# Editing a nanobody against a MoaD/ThiS family protein

The only cysteine of the target, a MoaD/ThiS family protein from Betaproteobacteria, lies on a strand that forms the binding site together with nearby helix and loop residues. All structures and binding changes described here are computed predictions, not experimental observations.

Target sequence: MSVVHINLPVPLRKLAKGATSIECQANTVLDALLKLDEIDASISARLLEDDRSALKRYINVYVDGKHISKTGGLQTTLANSSKLEIVTAFAGG

Starting nanobody: QVQLVESGGGLVQAGGSLRLSCTASGYGFIIPMMAWYRQAPGKERELVAAIVGYSIKLYADSVKGRFTISRDNTKNTVSLQMDSLKPEDTAVYYCNAEARSIETGTIEEFWGQGTQVTVSS

Predicted complex (target, then binder):
């Protein structure tokens, strides 16, 4: 299990008591995103499609500065001290 | 009812360390989350750190890398290790718990009385 750091986008911070950073143990991006539900059960549903196979269209995730579409998507493996950034964007804006 | 008892505040010079402790006691509750908040004069109370269960840790940006929250499973005790303290960390620090009633399932929030932390330059 790797200790990872997740930076929350502004819209999620209220669900995390105003925190901007979360430390947890996770092996993949998907694992990390699902663990956020321990903080508030609605979080992963805002990030993932219902079957958990893909991010919602307006959600982007970076690991150590690289977008996960270039590193294996939700199955991107995480090293100890990896930094995940969750970014929201609206298409068509 | 859940009661929160805080300890460990005090006066310390900048660069120093303090460890805050808070023990939750009470009957009929499960406590899924414990946290530390702080309030400086003239400012709103703000989250410092929280621990969900025993291992998921939340931090405010201003304390990340300097403060560590931890929780003792056997005593419902949350601790905040505060290293590399700065004068801007001066505040009253409050222990907080979200507790679920075993009987009703209702989530209730509890607060400690607060403990003063003063960091001199």
């Amino acid at each position: 299990m790797s200790v990872v750091h997740i930076n929350l986008p502004v819209p999620l911070r209220k669900l995390a008591k105003g925190a901007t950073s979360i430390e947890c143990q996770a092996n993949t991006v998907l694992d990390a995103l699902l663990k956020l539900d321990e903080i508030d059960a609605s979080i992963s549903a805002r990030l993932l499609e219902d079957d958990r196979s893909a991010l919602k269209r307006y959600i982007n995730v970076y690991v150590d500065g690289k977008h996960i579409s270039k590193t294996g998507g939700l199955q991107t493996t995480l090293a100890n001290s990896s930094k995940l950034e969750i970014v929201t964007a609206f298409a068509g804006g | 009812q859940v009661q929160l008892v805080e300890s460990g505040g005090g006066l310390v010079q900048a660069g120093g360390s303090l460890r805050l402790s808070c023990t939750a006691s009470g009957y009929g509750f499960i406590i899924p989350m414990m946290a530390w908040y702080r309030q400086a004069p003239g400012k709103e109370r703000e989250l410092v750190a929280a621990i969900v269960g025993y291992s998921i840790k939340l931090y405010a940006d201003s304390v990340k890398g300097r403060f560590t929250i931890s929780r003792d499973n056997t005593k419902n005790t949350v601790s905040l290790q505060m290293d590399s303290l700065k004068p801007e960390d001066t505040a009253v620090y409050y222990c907080n718990a979200e507790a679920r009633s075993i009987e009703t399932g209702t989530i209730e929030e509890f607060w400690g009385q607060g403990t003063q932390v003063t960091v001199s330059s």

Numbering is sequential along each chain, not by an antibody scheme. The binder's CDR2 runs alongside the strand carrying target Cys24, with binder Lys57 and Tyr59 making backbone hydrogen bonds, while binder Ile56 and Leu58 rest against target Ile39. Each round edits the binder and is compared with the reference, the best design so far.

## 1. Ser55 to Glu

With Ser55 changed to Glu in CDR2, predicted affinity rises. Serine only grazes target Glu23, whereas the longer, negatively charged glutamate forms a salt bridge with target Lys35. This apparently outweighs its closeness to the like-charged target Glu38 and the loss of binder Val52's contact there. The variant becomes the reference.

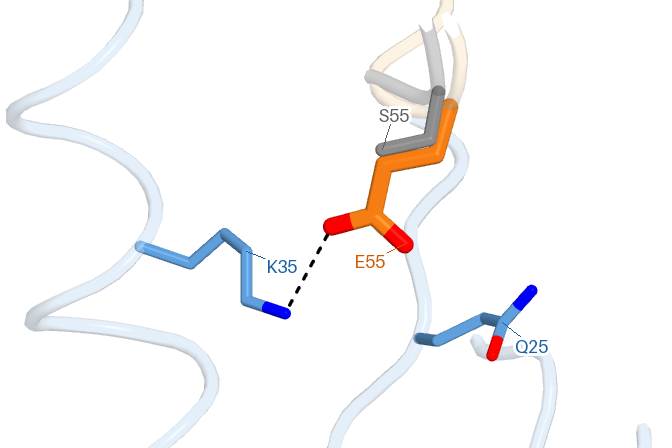
Ser55 to Glu near target Gln25 and Lys35, with the old side chain gray, the new one orange and target residues blue. Only one of the repeated predictions is pictured each time, with dashes for its possible hydrogen bonds; the description keeps to bonds found in a majority of the models.

## 2. Ile56 to Lys, Lys57 to Tyr

Changing Ile56 to Lys and Lys57 to Tyr is predicted to impair binding severely, and the variant cannot be placed reliably. In the reference, Ile56 lies against target Lys35, Glu38 and Ile39, and Lys57 forms a salt bridge with target Glu23. Charging a hydrophobic contact and removing a charge pair could both be costly. Neither edit is kept.

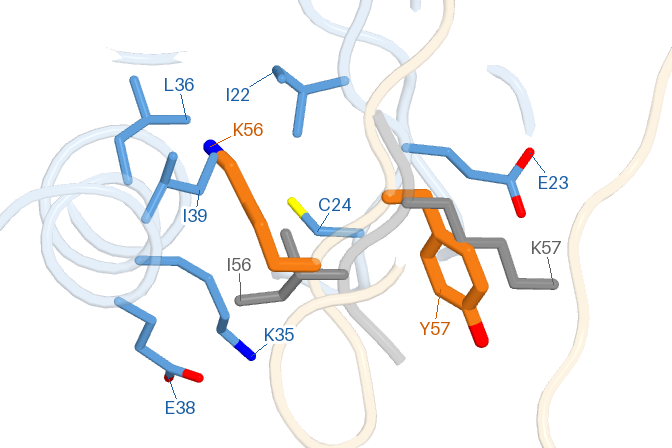
Ile56 to Lys and Lys57 to Tyr, laid onto the reference pose near target Glu23, Lys35 and Ile39.

## 3. Leu58 to Met, Glu98 to Ser

The variant with Leu58 to Met and Glu98 to Ser ranks higher. Methionine meets the same target residues as leucine (Ala16, Ala19, Ile22 and Ile39), and its flexible chain may fit this nonpolar patch better. In CDR3, Ser98 gives up the salt bridge to target Lys17, while binder Val52 regains target Glu38. Neither edit can be credited alone, and both are carried forward.

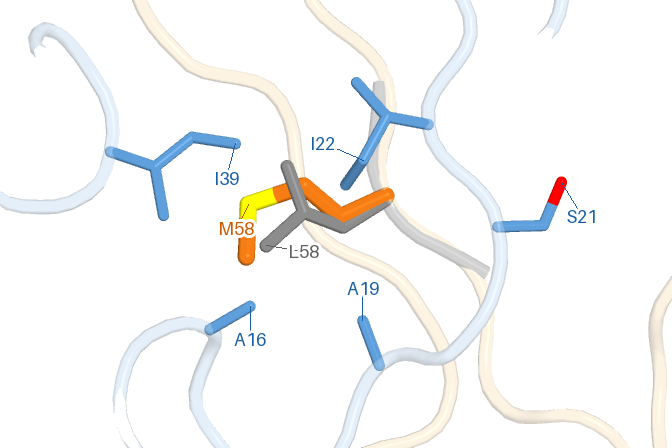
Leu58 to Met among target Ala16, Ala19, Ile22 and Ile39.

## 4. Glu109 to Asn

Changing Glu109 to Asn leaves predicted affinity essentially unchanged. This CDR3 glutamate only brushes target Lys17, and asparagine has no lasting contact, so the charge seems to matter little. Binder Ile56 gains contact with target Lys35, but the reference stands.

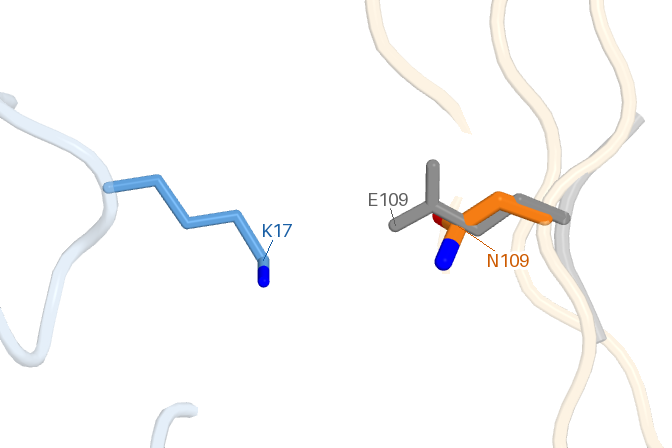
Glu109 to Asn near target Lys17.

## 5. Ile102 to Arg

With Ile102 changed to Arg, the design ranks about level. Neither side chain at this CDR3 position steadily engages the target, which probably explains why adding a charge has little effect. The edit is dropped.

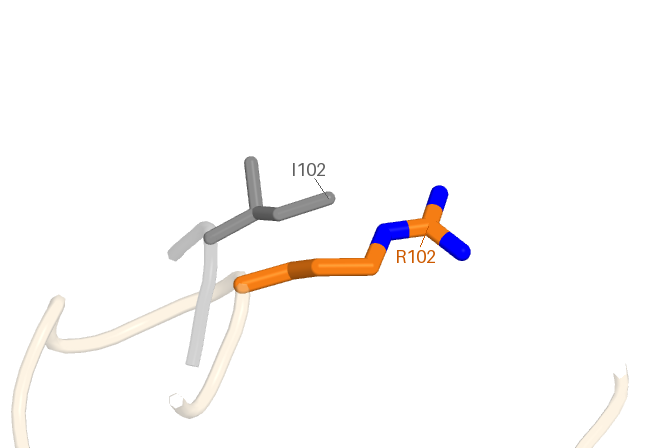
Ile102 to Arg, with no target residue close enough to be drawn.

## 6. Val52 to Ile, Tyr59 to Ile, Glu109 to Asp

Together, Val52 to Ile, Tyr59 to Ile and Glu109 to Asp rank far lower. Ile52 adds target Ile39 to valine's contact with Glu38, and Asp109 loses the faint touch on target Lys17. Ile59 keeps its backbone hydrogen bond to target Ser21 but loses the one to Thr20. Position 59 is a plausible cause, though it is not isolated here. The reference is retained.

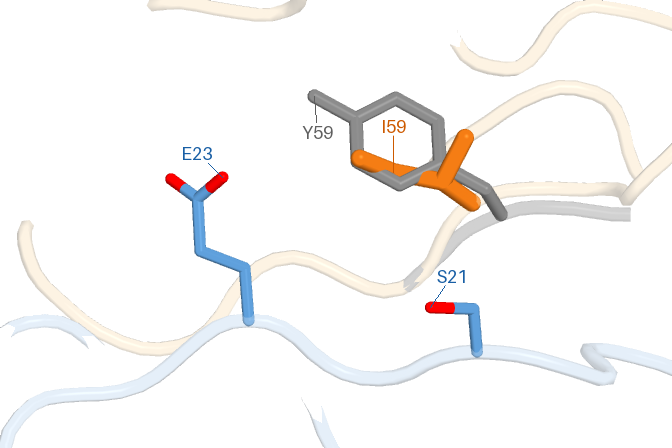
Tyr59 to Ile beside target Ser21 and Glu23.

## 7. Ile56 to Trp

After the edit of Ile56 to Trp, predicted affinity falls sharply, and no dependable binding geometry emerges. Isoleucine sits against target Glu38 and Ile39, where the broad indole ring is probably too bulky. Hydrophobicity alone does not seem sufficient, and Ile56 stays.

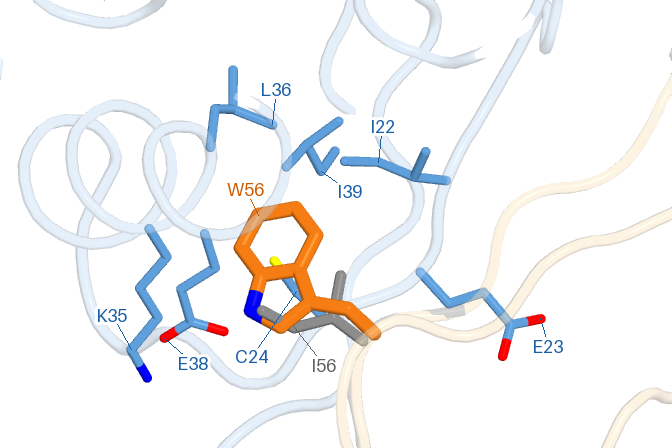
Ile56 to Trp near target Cys24, Lys35, Glu38 and Ile39.

## 8. Glu55 to Met, Lys57 to Glu

Combining Glu55 to Met with Lys57 to Glu greatly underperforms in silico, leaving the binder's placement uncertain. Methionine cannot reproduce Glu55's salt bridge to target Lys35 or its hydrogen bond to the target Gln25 backbone. Glu57 would also face the like-charged target Glu23. Either could be responsible, and both are discarded.

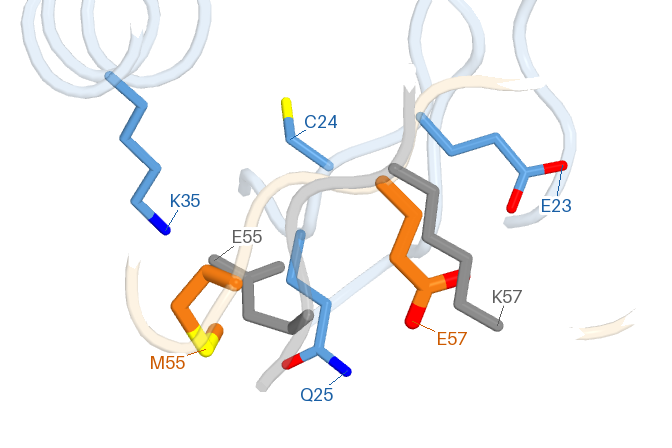
Glu55 to Met and Lys57 to Glu near target Glu23, Gln25 and Lys35.

## 9. Lys57 to Gly, Tyr59 to Lys

With Lys57 to Gly and Tyr59 to Lys, predicted affinity is much lower, and the modelled complex is unreliable. The original residues pair through their backbones with target Glu23, Thr20 and Ser21. Flexible glycine and the loss of the aromatic ring may loosen this pairing. The reference holds.

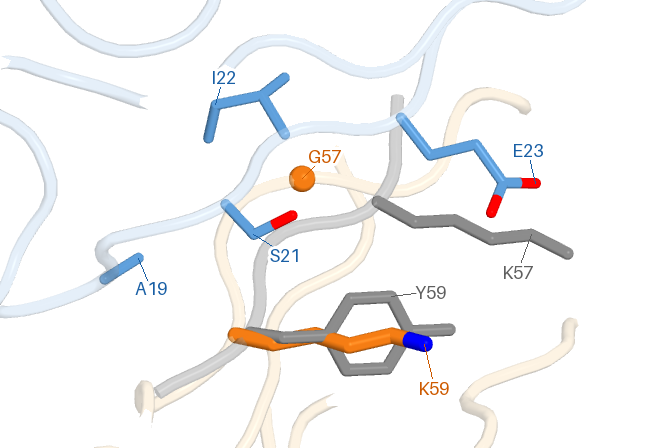
Lys57 to Gly and Tyr59 to Lys, laid onto the reference pose along target Ser21, Ile22 and Glu23.

## 10. Gly53 to Asn, Ser101 to Asn, Glu109 to Asn

Changing Gly53, Ser101 and Glu109 each to Asn is predicted to improve binding. Where glycine has no stable contact, Asn53 hydrogen-bonds to target Glu38, and binder Ile56 gains target Cys24 and Lys35. Neither CDR3 asparagine steadily touches the target, and the edit at 109 was neutral in round 4. Asn53 is thus the likeliest contributor, though it is not tested alone. All three enter the reference.

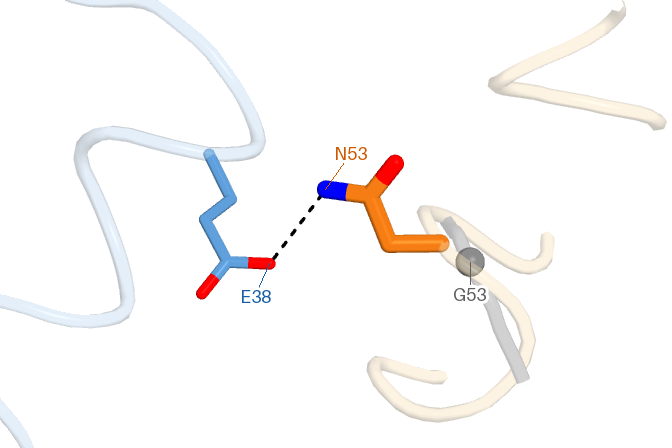
Gly53 to Asn beside target Glu38.

## 11. Ile56 to Tyr, Met58 to Ile, Tyr59 to Val

The set of Ile56 to Tyr, Met58 to Ile and Tyr59 to Val ranks much lower, with no trustworthy placement. It alters both residues covering target Ile39 and one that pairs with the target strand. Tyr56 may crowd the site, as Trp probably does, but the effects cannot be separated. None is adopted.

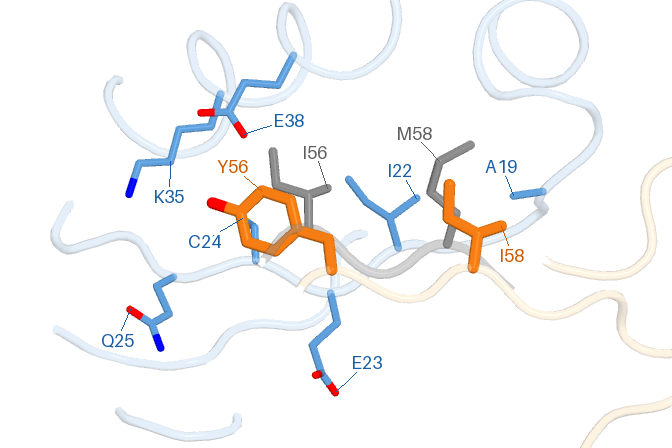
Ile56 to Tyr and Met58 to Ile near target Ala19, Ile22, Cys24 and Glu38.

## 12. Ile56 to Tyr, Lys57 to Asn

When Ile56 becomes Tyr and Lys57 becomes Asn, predicted affinity falls steeply, and the binder's position is again unresolved. A ring replaces the compact side chain against target Cys24 and Ile39, and neutral asparagine cannot form the salt bridge to target Glu23. Both edits are set aside.

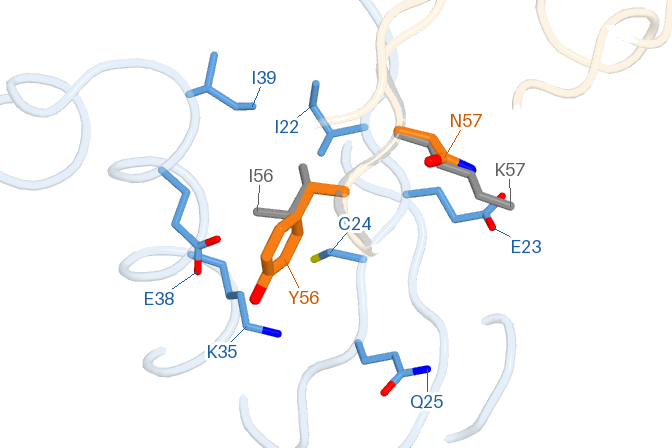
Ile56 to Tyr and Lys57 to Asn, laid onto the reference pose near target Glu23, Cys24 and Ile39.

## 13. Tyr59 to Gly

Changing Tyr59 to Gly is predicted to impair binding greatly. The backbone hydrogen bonds to target Thr20 and Ser21 survive, yet binder Glu55 loses target Gln25 and binder Lys57 loses its salt bridge. The tyrosine ring may therefore support the shape of CDR2, which would fit the other replacements tried here. Tyr59 remains.

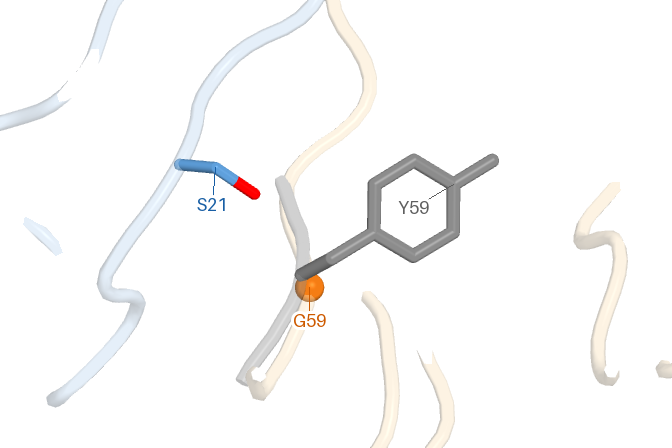
Tyr59 to Gly beside target Ser21.

## 14. Asn53 to Arg

With Asn53 changed to Arg, the design ranks lower. Despite its complementary charge, arginine forms no lasting contact in place of the hydrogen bond to target Glu38, perhaps because it is too long. Binder Glu55 also loses target Gln25, and binder Ile56 loses target Cys24. Asn53 is kept.

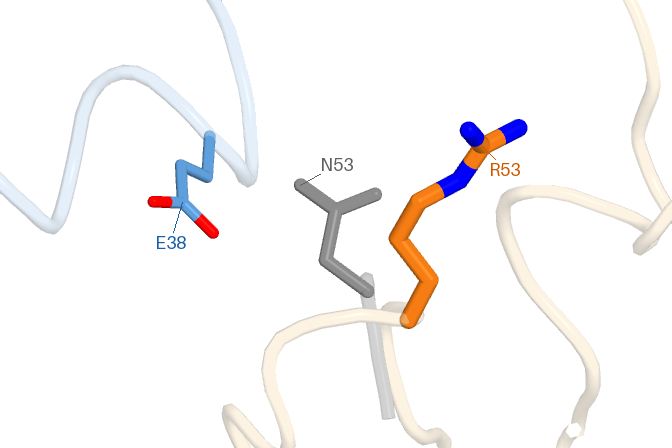
Asn53 to Arg near target Glu38.

## 15. Val52 to Ile, Glu55 to Ile, Tyr59 to Glu

For Val52 to Ile, Glu55 to Ile and Tyr59 to Glu, predicted affinity is far lower. Ile52 shifts from target Glu38 to Ile39, and nonpolar Ile55 forfeits the bonds to target Gln25 and Lys35. Glu59 keeps the backbone pairing, but binder Ile56 slips off target Lys35 and Ile39, and binder Lys64 off target Ser21. With losses so widespread, no single edit can be blamed. The reference is unchanged.

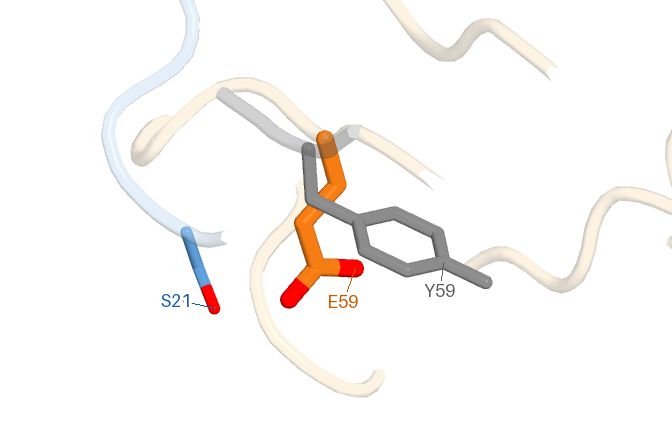
Tyr59 to Glu beside target Ser21.

## 16. Lys57 to Tyr

On its own, Lys57 to Tyr underperforms in silico by a wide margin. The backbone hydrogen bond to target Glu23 persists, but the salt bridge and side-chain packing vanish. Binder Glu55 leaves target Gln25 and nears the like-charged Glu38, while binder Ile56 loses target Cys24. Lysine seems to hold this stretch in place and is retained.

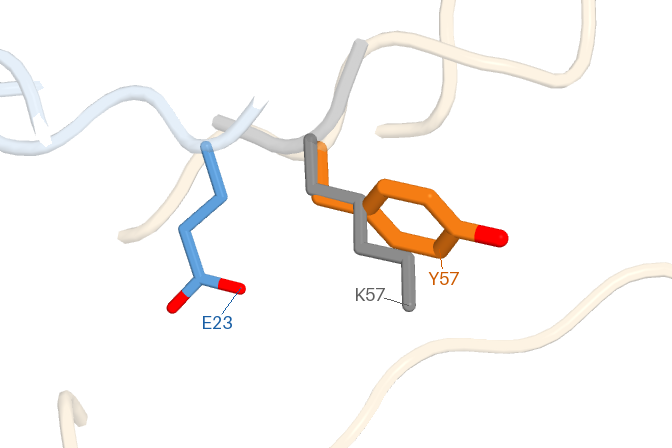
Lys57 to Tyr beside target Glu23.

## 17. Asn53 to Asp, Lys57 to Arg

The pair of Asn53 to Asp and Lys57 to Arg ranks lower. Aspartate replaces the hydrogen bond to target Glu38 with a likely repulsion. Arginine, although positive, keeps only the backbone bond to target Glu23, and binder Ile56 loses target Cys24. Either edit may contribute, and neither is kept.

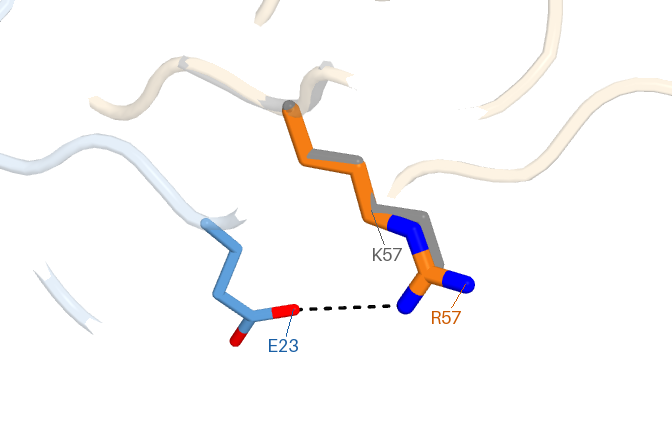
Lys57 to Arg beside target Glu23.

## What the target wants from a binder

The best design is that of round 10, which ranks far higher than the start and has a confidently predicted interface. It carries Asn53, Glu55, Met58, Ser98, Asn101 and Asn109.

Final nanobody: QVQLVESGGGLVQAGGSLRLSCTASGYGFIIPMMAWYRQAPGKERELVAAIVNYEIKMYADSVKGRFTISRDNTKNTVSLQMDSLKPEDTAVYYCNASARNIETGTIENFWGQGTQVTVSS

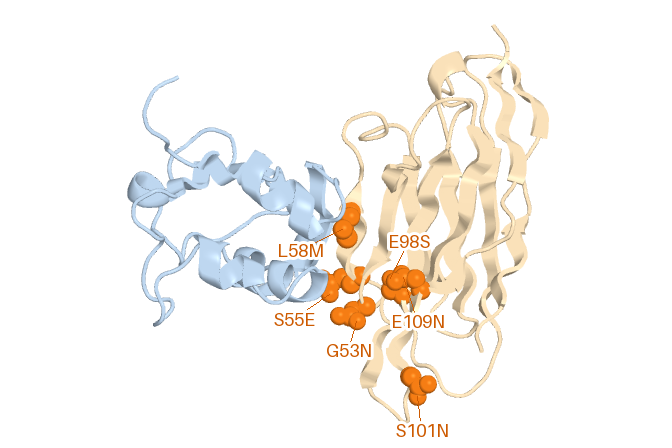
The final complex, with the target pale blue, the binder pale orange and side chains that differ from the start as orange spheres.

The predictions favor an interface carried by CDR2, paired backbone to backbone with target Thr20, Ser21 and Glu23. At its center, they favor compact Ile56 against target Cys24 and Ile39, and a flexible hydrophobic residue such as Met58 on the Ala16, Ala19 and Ile22 patch. Around these, the binder does best with a short neutral hydrogen-bond donor at 53 for target Glu38, an acid at 55 for target Lys35, lysine at 57 for target Glu23, and tyrosine at 59. The CDR3 positions tested appear more tolerant.

The predictions disfavor rings or a charge at 56, a charge at 53, and replacing Lys57 or Tyr59, even when their backbone hydrogen bonds survive.